# A nanobody against a HEAT repeat protein

Our target is a HEAT repeat protein from Catenibacillus scindens, possibly just one domain of it: MSKLDKVQKVVHKGKVHELVKLTQDKEEEIRMAAVSGLGEVGGDDGFNALIALLESEDEEIKIAAVKALAIVNNDHAETHLRYLMEHDSNPKIQEAIRKSLSILSKSSH

Our starting binder is this nanobody: QVQLQESGGGLVQAGGSLRLSCAASGNVSLIFSMGWYRQAPGKEREFVAGIVGRRTEYADSVKGRFTISRDNAKNTVYLQMNSLKPEDTAVYYCAAETFPSVGDYWGQGTQVTVSS

The site lies on the target's helices. It includes acidic residues such as Glu28 and Glu29, nonpolar ones such as Met32 and Ile71, and several lysines. Numbering runs sequentially along each chain, with no antibody scheme.

The structures and binding effects we discuss may be plausible, but they are predictions, not measurements. Each design mutates the incumbent, our best binder so far, and is compared with it. The first incumbent is the starting nanobody, which cannot be placed reliably on the target.

## The three binder loops

We begin in CDR3 with phenylalanine 99 to proline, where the old residue has no known partner. This mutation, applied to our nanobody, yields a looser predicted binder, and we drop it. The pose remains uncertain. Proline removes an aromatic ring and constrains the backbone, and either could hurt.

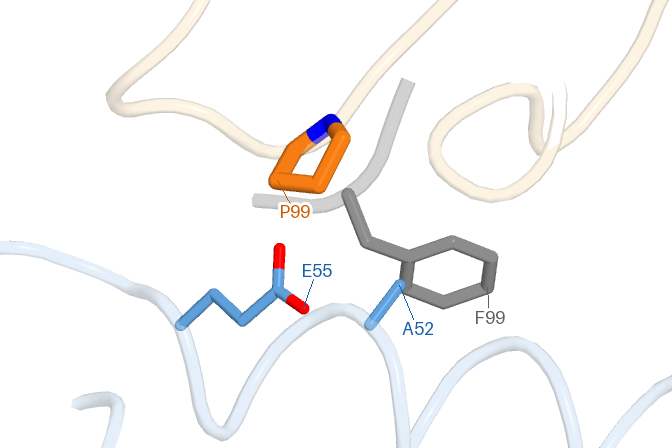
Phenylalanine 99 to proline near the target's Ala52 and Glu55, with the old binder laid onto the new pose and, as in all close-ups, the old side chain gray, the new orange and the target's residues blue. Only one of the repeated predictions is pictured each time, with dashes for its possible hydrogen bonds; the text counts only contacts that most of the models share.

Next come phenylalanine 32 to tryptophan in CDR1 and serine 101 to tryptophan in CDR3, again without established contacts. The computed result for the pair is weaker binding. The added bulk brings no dependable pose, and the incumbent stays.

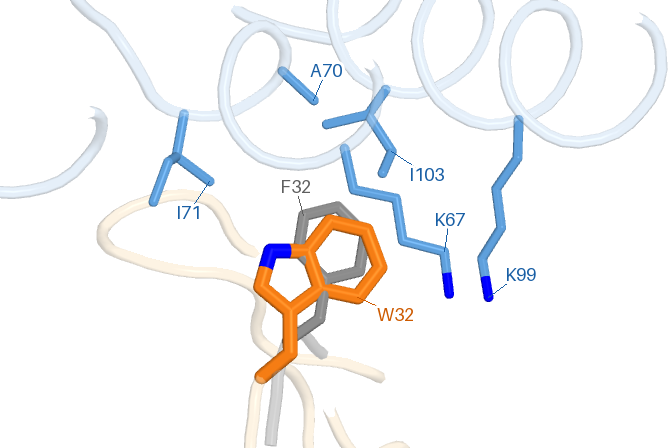
Phenylalanine 32 to tryptophan, with the target's Lys67, Ile71 and Ile103.

Now take asparagine 27 to isoleucine, serine 29 to aspartate, threonine 98 to valine and valine 102 to phenylalanine, spanning CDR1 and CDR3. If we introduce these, what we see is looser predicted binding. We discard the set, with no trustworthy contacts before or after to explain the result.

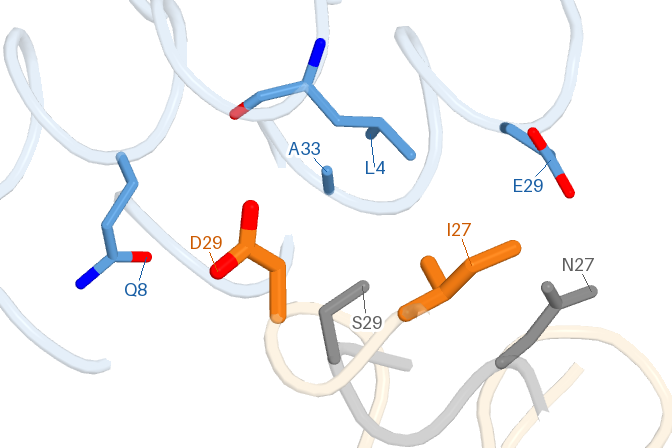
Serine 29 to aspartate and asparagine 27 to isoleucine, with the target's Leu4, Gln8 and Glu29.

The next design touches every loop: leucine 30 to isoleucine, threonine 56 to arginine, glutamate 97 to lysine and proline 100 to tyrosine. Under these mutations, predicted affinity goes down, so none is kept. They add positive charge, but with the binder still unplaced we cannot blame that.

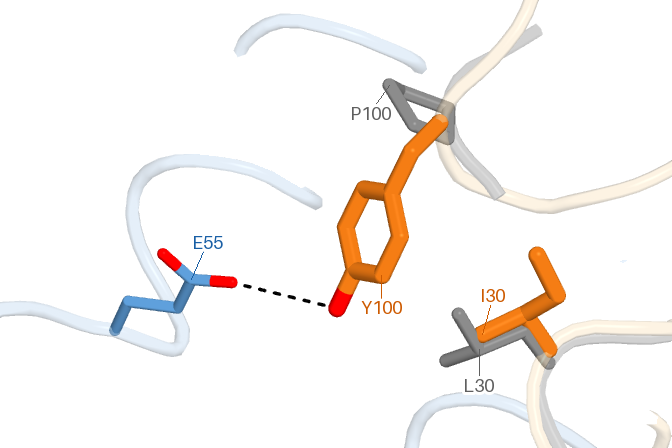
Proline 100 to tyrosine and leucine 30 to isoleucine, with the target's Glu55 and the old binder laid onto the new pose.

Swap in leucine 30 to arginine and arginine 55 to leucine, moving a positive charge from CDR2 to CDR1, and the nanobody ends up a weaker binder in the prediction. Neither version settles on the target, so the cause is unclear. The incumbent stands.

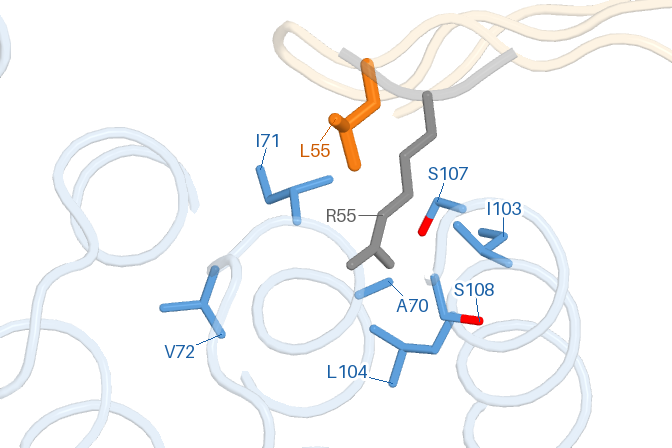
Arginine 55 to leucine, with the target's Ala70, Ile71 and Ser107.

## CDR3 and its neighbours

Consider glutamate 97 to aspartate, which shortens a CDR3 side chain with no assigned partner. Applied to this binder, it yields tighter predicted binding and a new incumbent. We now have a credible pose, in which the binder's Asp97 forms salt bridges with the target's Lys67 and Lys99. The charge is unchanged, so the shorter side chain probably holds the carboxylate in a better place.

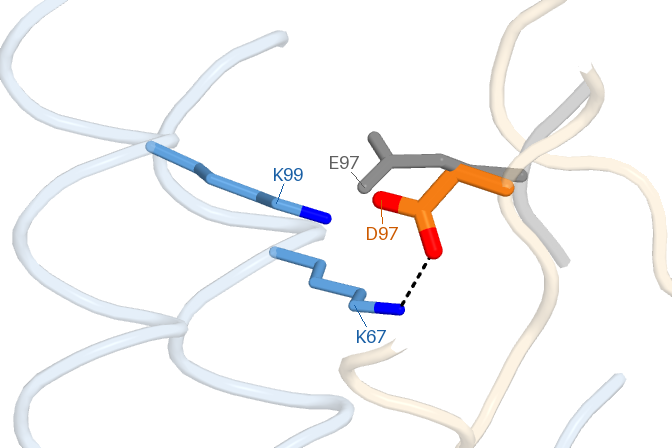
Glutamate 97 to aspartate, with the target's Lys67 and Lys99.

Now we combine serine 29 to methionine, valine 52 to leucine, aspartate 97 to glutamate and aspartate 104 to histidine. On the target, the serine hydrogen-bonds to Glu29, the valine rests against Ile71 and Ile103, and both aspartates pair with Lys99, the first also with Lys67. Binding is computed to be weaker, and the incumbent stays. The pose becomes unreliable again. Restoring glutamate is a natural suspect, though the other mutations could contribute.

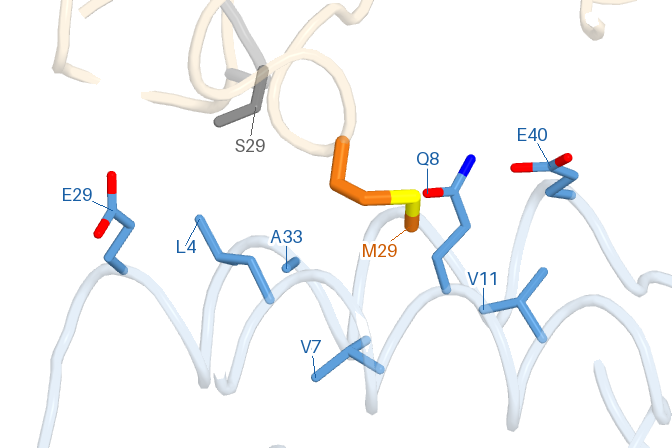
Serine 29 to methionine, with the target's Leu4, Gln8 and Glu29.

Within CDR3, take threonine 98 to valine and serine 101 to glycine. Both old residues hydrogen-bond through their backbones to the target's Lys67. If we introduce the pair, we see tighter predicted binding, and we keep both. The binder's Gly101 retains its bond, while Val98 only grazes the lysine. Its Val102 gains contact with the target's Ala96, and its Val52 leaves the target's Ile103. Perhaps the loop seats better, but we cannot credit either mutation alone.

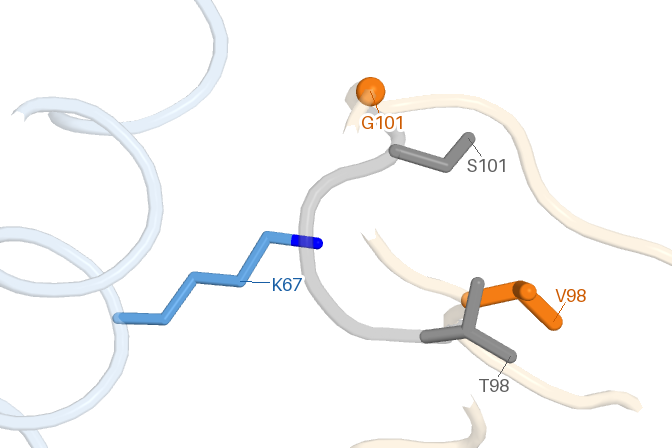
Serine 101 to glycine and threonine 98 to valine, with the target's Lys67.

Next are leucine 30 to asparagine and arginine 55 to tyrosine. The leucine lies against the target's Glu29 and Met32. The arginine leans on the target's Ile71 and hydrogen-bonds to Ser107 and the backbone of Ala70. Under this pair, predicted affinity drops sharply, and we reject it. No reliable pose survives, plausibly because we give up both nonpolar packing and a long hydrogen-bond donor.

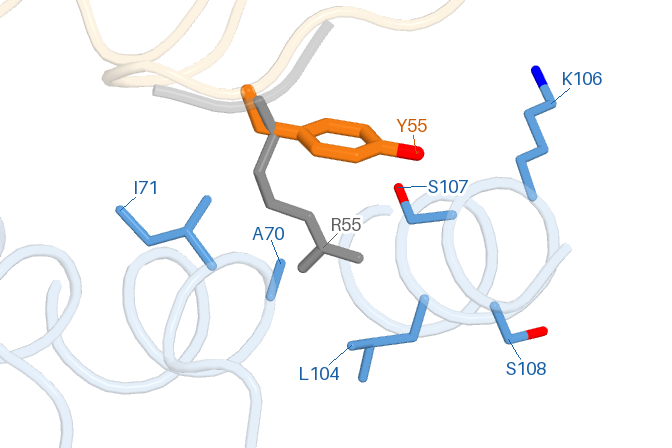
Arginine 55 to tyrosine, laid onto the earlier design's pose, with the target's Ala70, Ile71 and Ser107.

## The CDR2 edge and the CDR3 tip

In CDR2 we try glutamate 57 to phenylalanine, replacing a side chain that lies along the target's Lys106. Swap it in and the nanobody is expected to bind much like the incumbent, which we retain. The ring meets the target's Ile71 and Ser107. The binder's Arg55 shifts its hydrogen bond from the target's Ala70 backbone to that of Ile71, its Gly101 gains a bond to the target's Glu60, and its Leu30 leaves the target's Met32. The gains and losses seem to cancel.

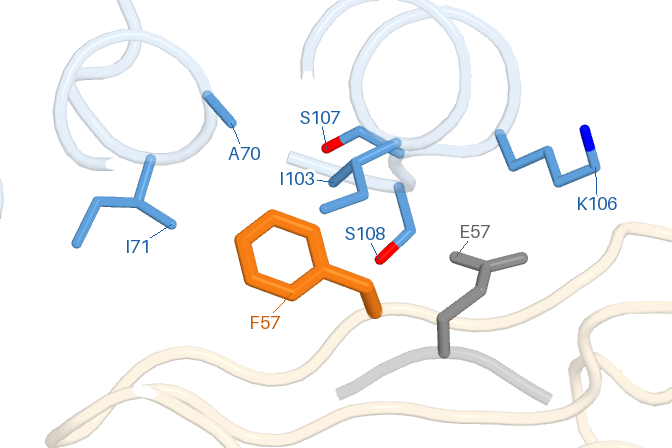
Glutamate 57 to phenylalanine, with the target's Ile71, Lys106 and Ser107.

Proline 100 to glycine removes a CDR3 ring that sits against the target's Glu28 and Glu60. Applied here, it yields a tighter predicted binder, our new incumbent. The glycine merely brushes the target's Met32, Glu60, Ile63 and Ala64. In CDR1, Asn27, Leu30 and Phe32 gain contact with the target's Glu29, Glu28 and Ile103, respectively. Meanwhile the binder's Phe32 and Val52 leave the target's Ile71, and its Val102 leaves Ala96. A smaller, more flexible residue may let the neighbouring loop settle closer.

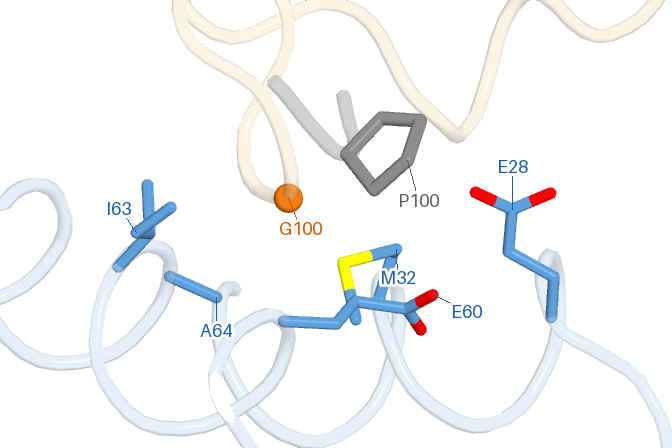
Proline 100 to glycine, with the target's Glu28, Met32, Glu60, Ile63 and Ala64.

Back in CDR2, glycine 53 to serine adds a side chain where the binder only skims the target's Ile71. Computed binding is essentially unaltered, and the incumbent stays. The serine does press against Ile71, and the binder's Val102 gains a backbone hydrogen bond to the target's Lys99, but these apparently add little.

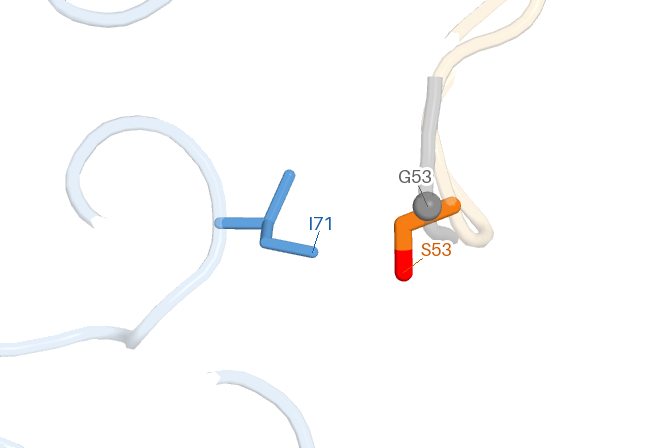
Glycine 53 to serine, with the target's Ile71.

Glutamate 57 to aspartate shortens a side chain that now both lies along the target's Lys106 and forms a salt bridge with it. If we introduce it, we see steady predicted binding, so the incumbent is unchanged. Aspartate preserves both interactions, perhaps because the flexible lysine accommodates either length.

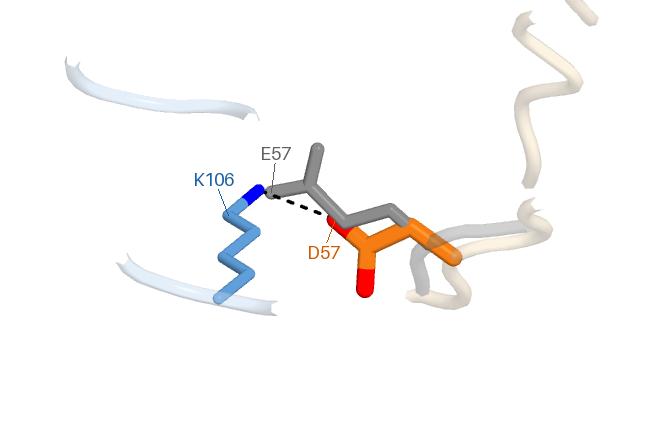
Glutamate 57 to aspartate, with the target's Lys106.

Now we combine glycine 53 to serine and glutamate 57 to aspartate with two CDR3 mutations, glycine 103 to aspartate and aspartate 104 to leucine. The binder's Gly103 has no lasting contact, while its Asp104 pairs with the target's Lys99. Under all four, predicted affinity goes up, and we carry them forward.

The binder's Ser53 grazes the target's Ile71 and its Asp57 holds Lys106, but neither new CDR3 residue steadily touches the target. Its Val102 gains the backbone bond to the target's Lys99, and its Leu30 leaves Glu28. Since the CDR2 mutations are neutral singly, the gain may come from the CDR3 pair or from the combination. The contacts do not explain it.

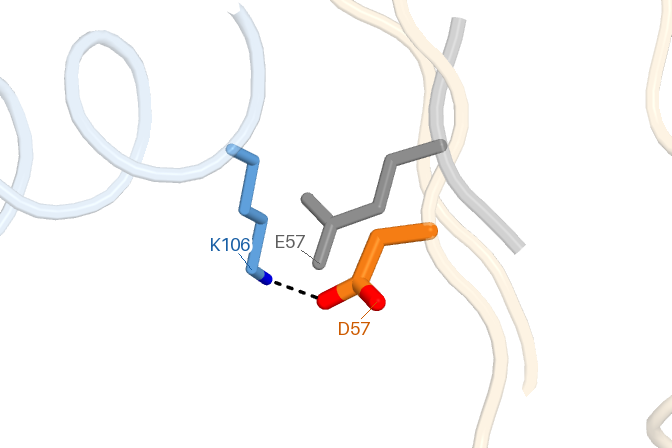
Glutamate 57 to aspartate in the combined design, with the target's Lys106.

## CDR1 and the adjoining CDR3

Phenylalanine 32 to methionine replaces a CDR1 ring that rests on the target's Lys67 and Ile103. Swap it in and we end up with a weaker predicted binder, so phenylalanine stays. Methionine keeps Lys67 but loses Ile103, and a hydrogen bond gained between the binder's Ser29 and the target's Glu29 does not compensate. The rigid ring probably spans this space better.

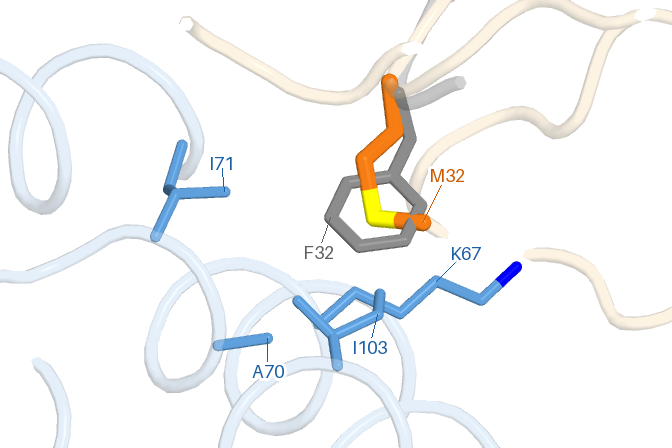
Phenylalanine 32 to methionine, with the target's Lys67, Ile71 and Ile103.

Now take serine 29 to leucine, phenylalanine 32 to leucine, valine 98 to tryptophan and valine 102 to arginine. Besides the ring's contacts, the serine grazes the target's Leu4, and the first valine's backbone now bonds to Lys67. The second valine lies against the target's Lys92 and Glu95 and bonds to Lys99. Applied together, these mutations yield a far looser predicted binder, which we discard. The pose can no longer be trusted. Crowding, lost packing or an arginine among lysines could each be responsible.

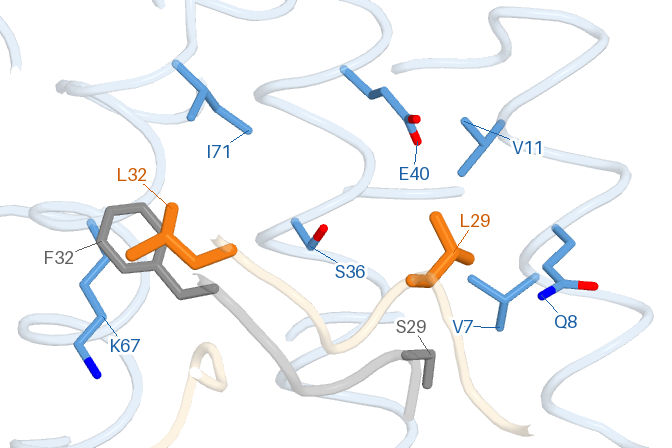
Serine 29 to leucine and phenylalanine 32 to leucine, with the target's Val7, Gln8, Lys67 and Ile71.

Aspartate 97 to glutamine changes the residue paired with the target's Lys67 and Lys99. The computed result is much weaker binding, and we keep aspartate. The binder loses its defined placement. Glutamine is neutral and longer, and given what we see with glutamate, this position seems to need a short acidic side chain.

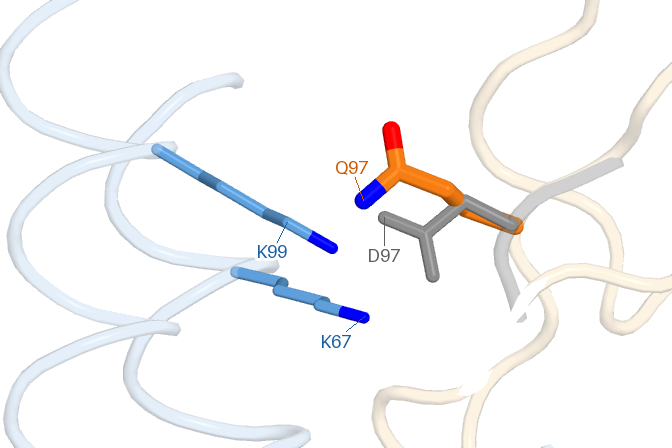
Aspartate 97 to glutamine, laid onto the earlier design's pose, with the target's Lys67 and Lys99.

In CDR1, take asparagine 27 to lysine and leucine 30 to isoleucine. Both old residues touch the target's Glu29, and the leucine also touches Met32. If we introduce the pair, we see tighter predicted binding, and it becomes the incumbent. Those contacts persist, while the lysine adds a salt bridge to the target's Glu28 and the isoleucine reaches that residue too. The binder's Ser29 also hydrogen-bonds to the target's Glu29. Matching this acidic patch probably helps, although neither mutation is tested alone.

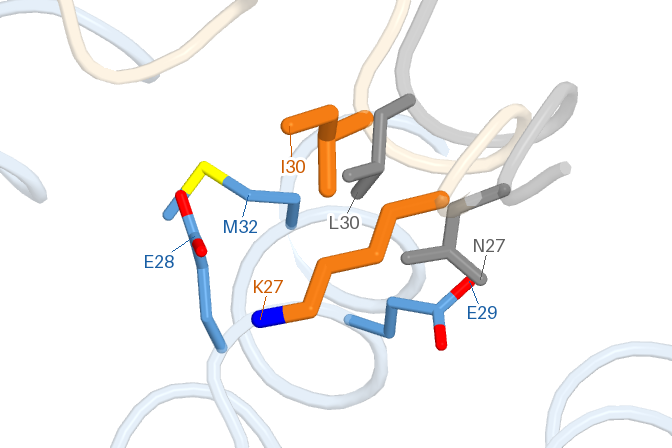
Leucine 30 to isoleucine and asparagine 27 to lysine, with the target's Glu28, Glu29 and Met32.

## The whole interface

That design is our best overall, with a confidently modelled interface and far better predicted binding than the start: QVQLQESGGGLVQAGGSLRLSCAASGKVSIIFSMGWYRQAPGKEREFVAGIVSRRTDYADSVKGRFTISRDNAKNTVYLQMNSLKPEDTAVYYCAADVFGGVDLYWGQGTQVTVSS

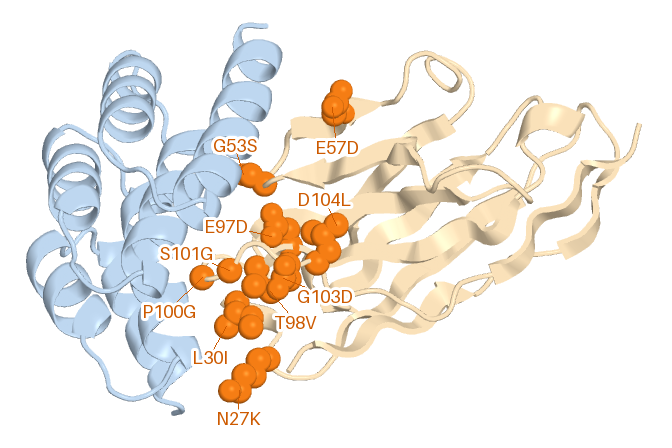
The final complex, with the target pale blue, the binder pale orange and the side chains that differ from the start as orange spheres.

So what does this target want? Above all, the predictions favor aspartate at binder position 97, facing the target's Lys67 and Lys99. Nearby, the binder's Phe99 lies across the target's Met32, Ser36, Ala64, Lys67 and Ala68, with a backbone hydrogen bond to Ala64. Glycine suits position 100, and Val98 with Gly101 suits the surrounding loop, their backbones bonding to the target's Lys67.

In CDR1, the predictions favor phenylalanine at 32, against the target's Lys67 and Ile103, and Lys27 together with Ile30, against the target's Glu28, Glu29 and Met32. In CDR2, Arg55 reaches the target's Ala70 and Ser107, while position 57 tolerates either acid or phenylalanine.

They advise against lengthening or neutralizing Asp97, placing proline at 99 or 100, trading Phe32 for methionine, or replacing the nonpolar residue at 30 and Arg55 together.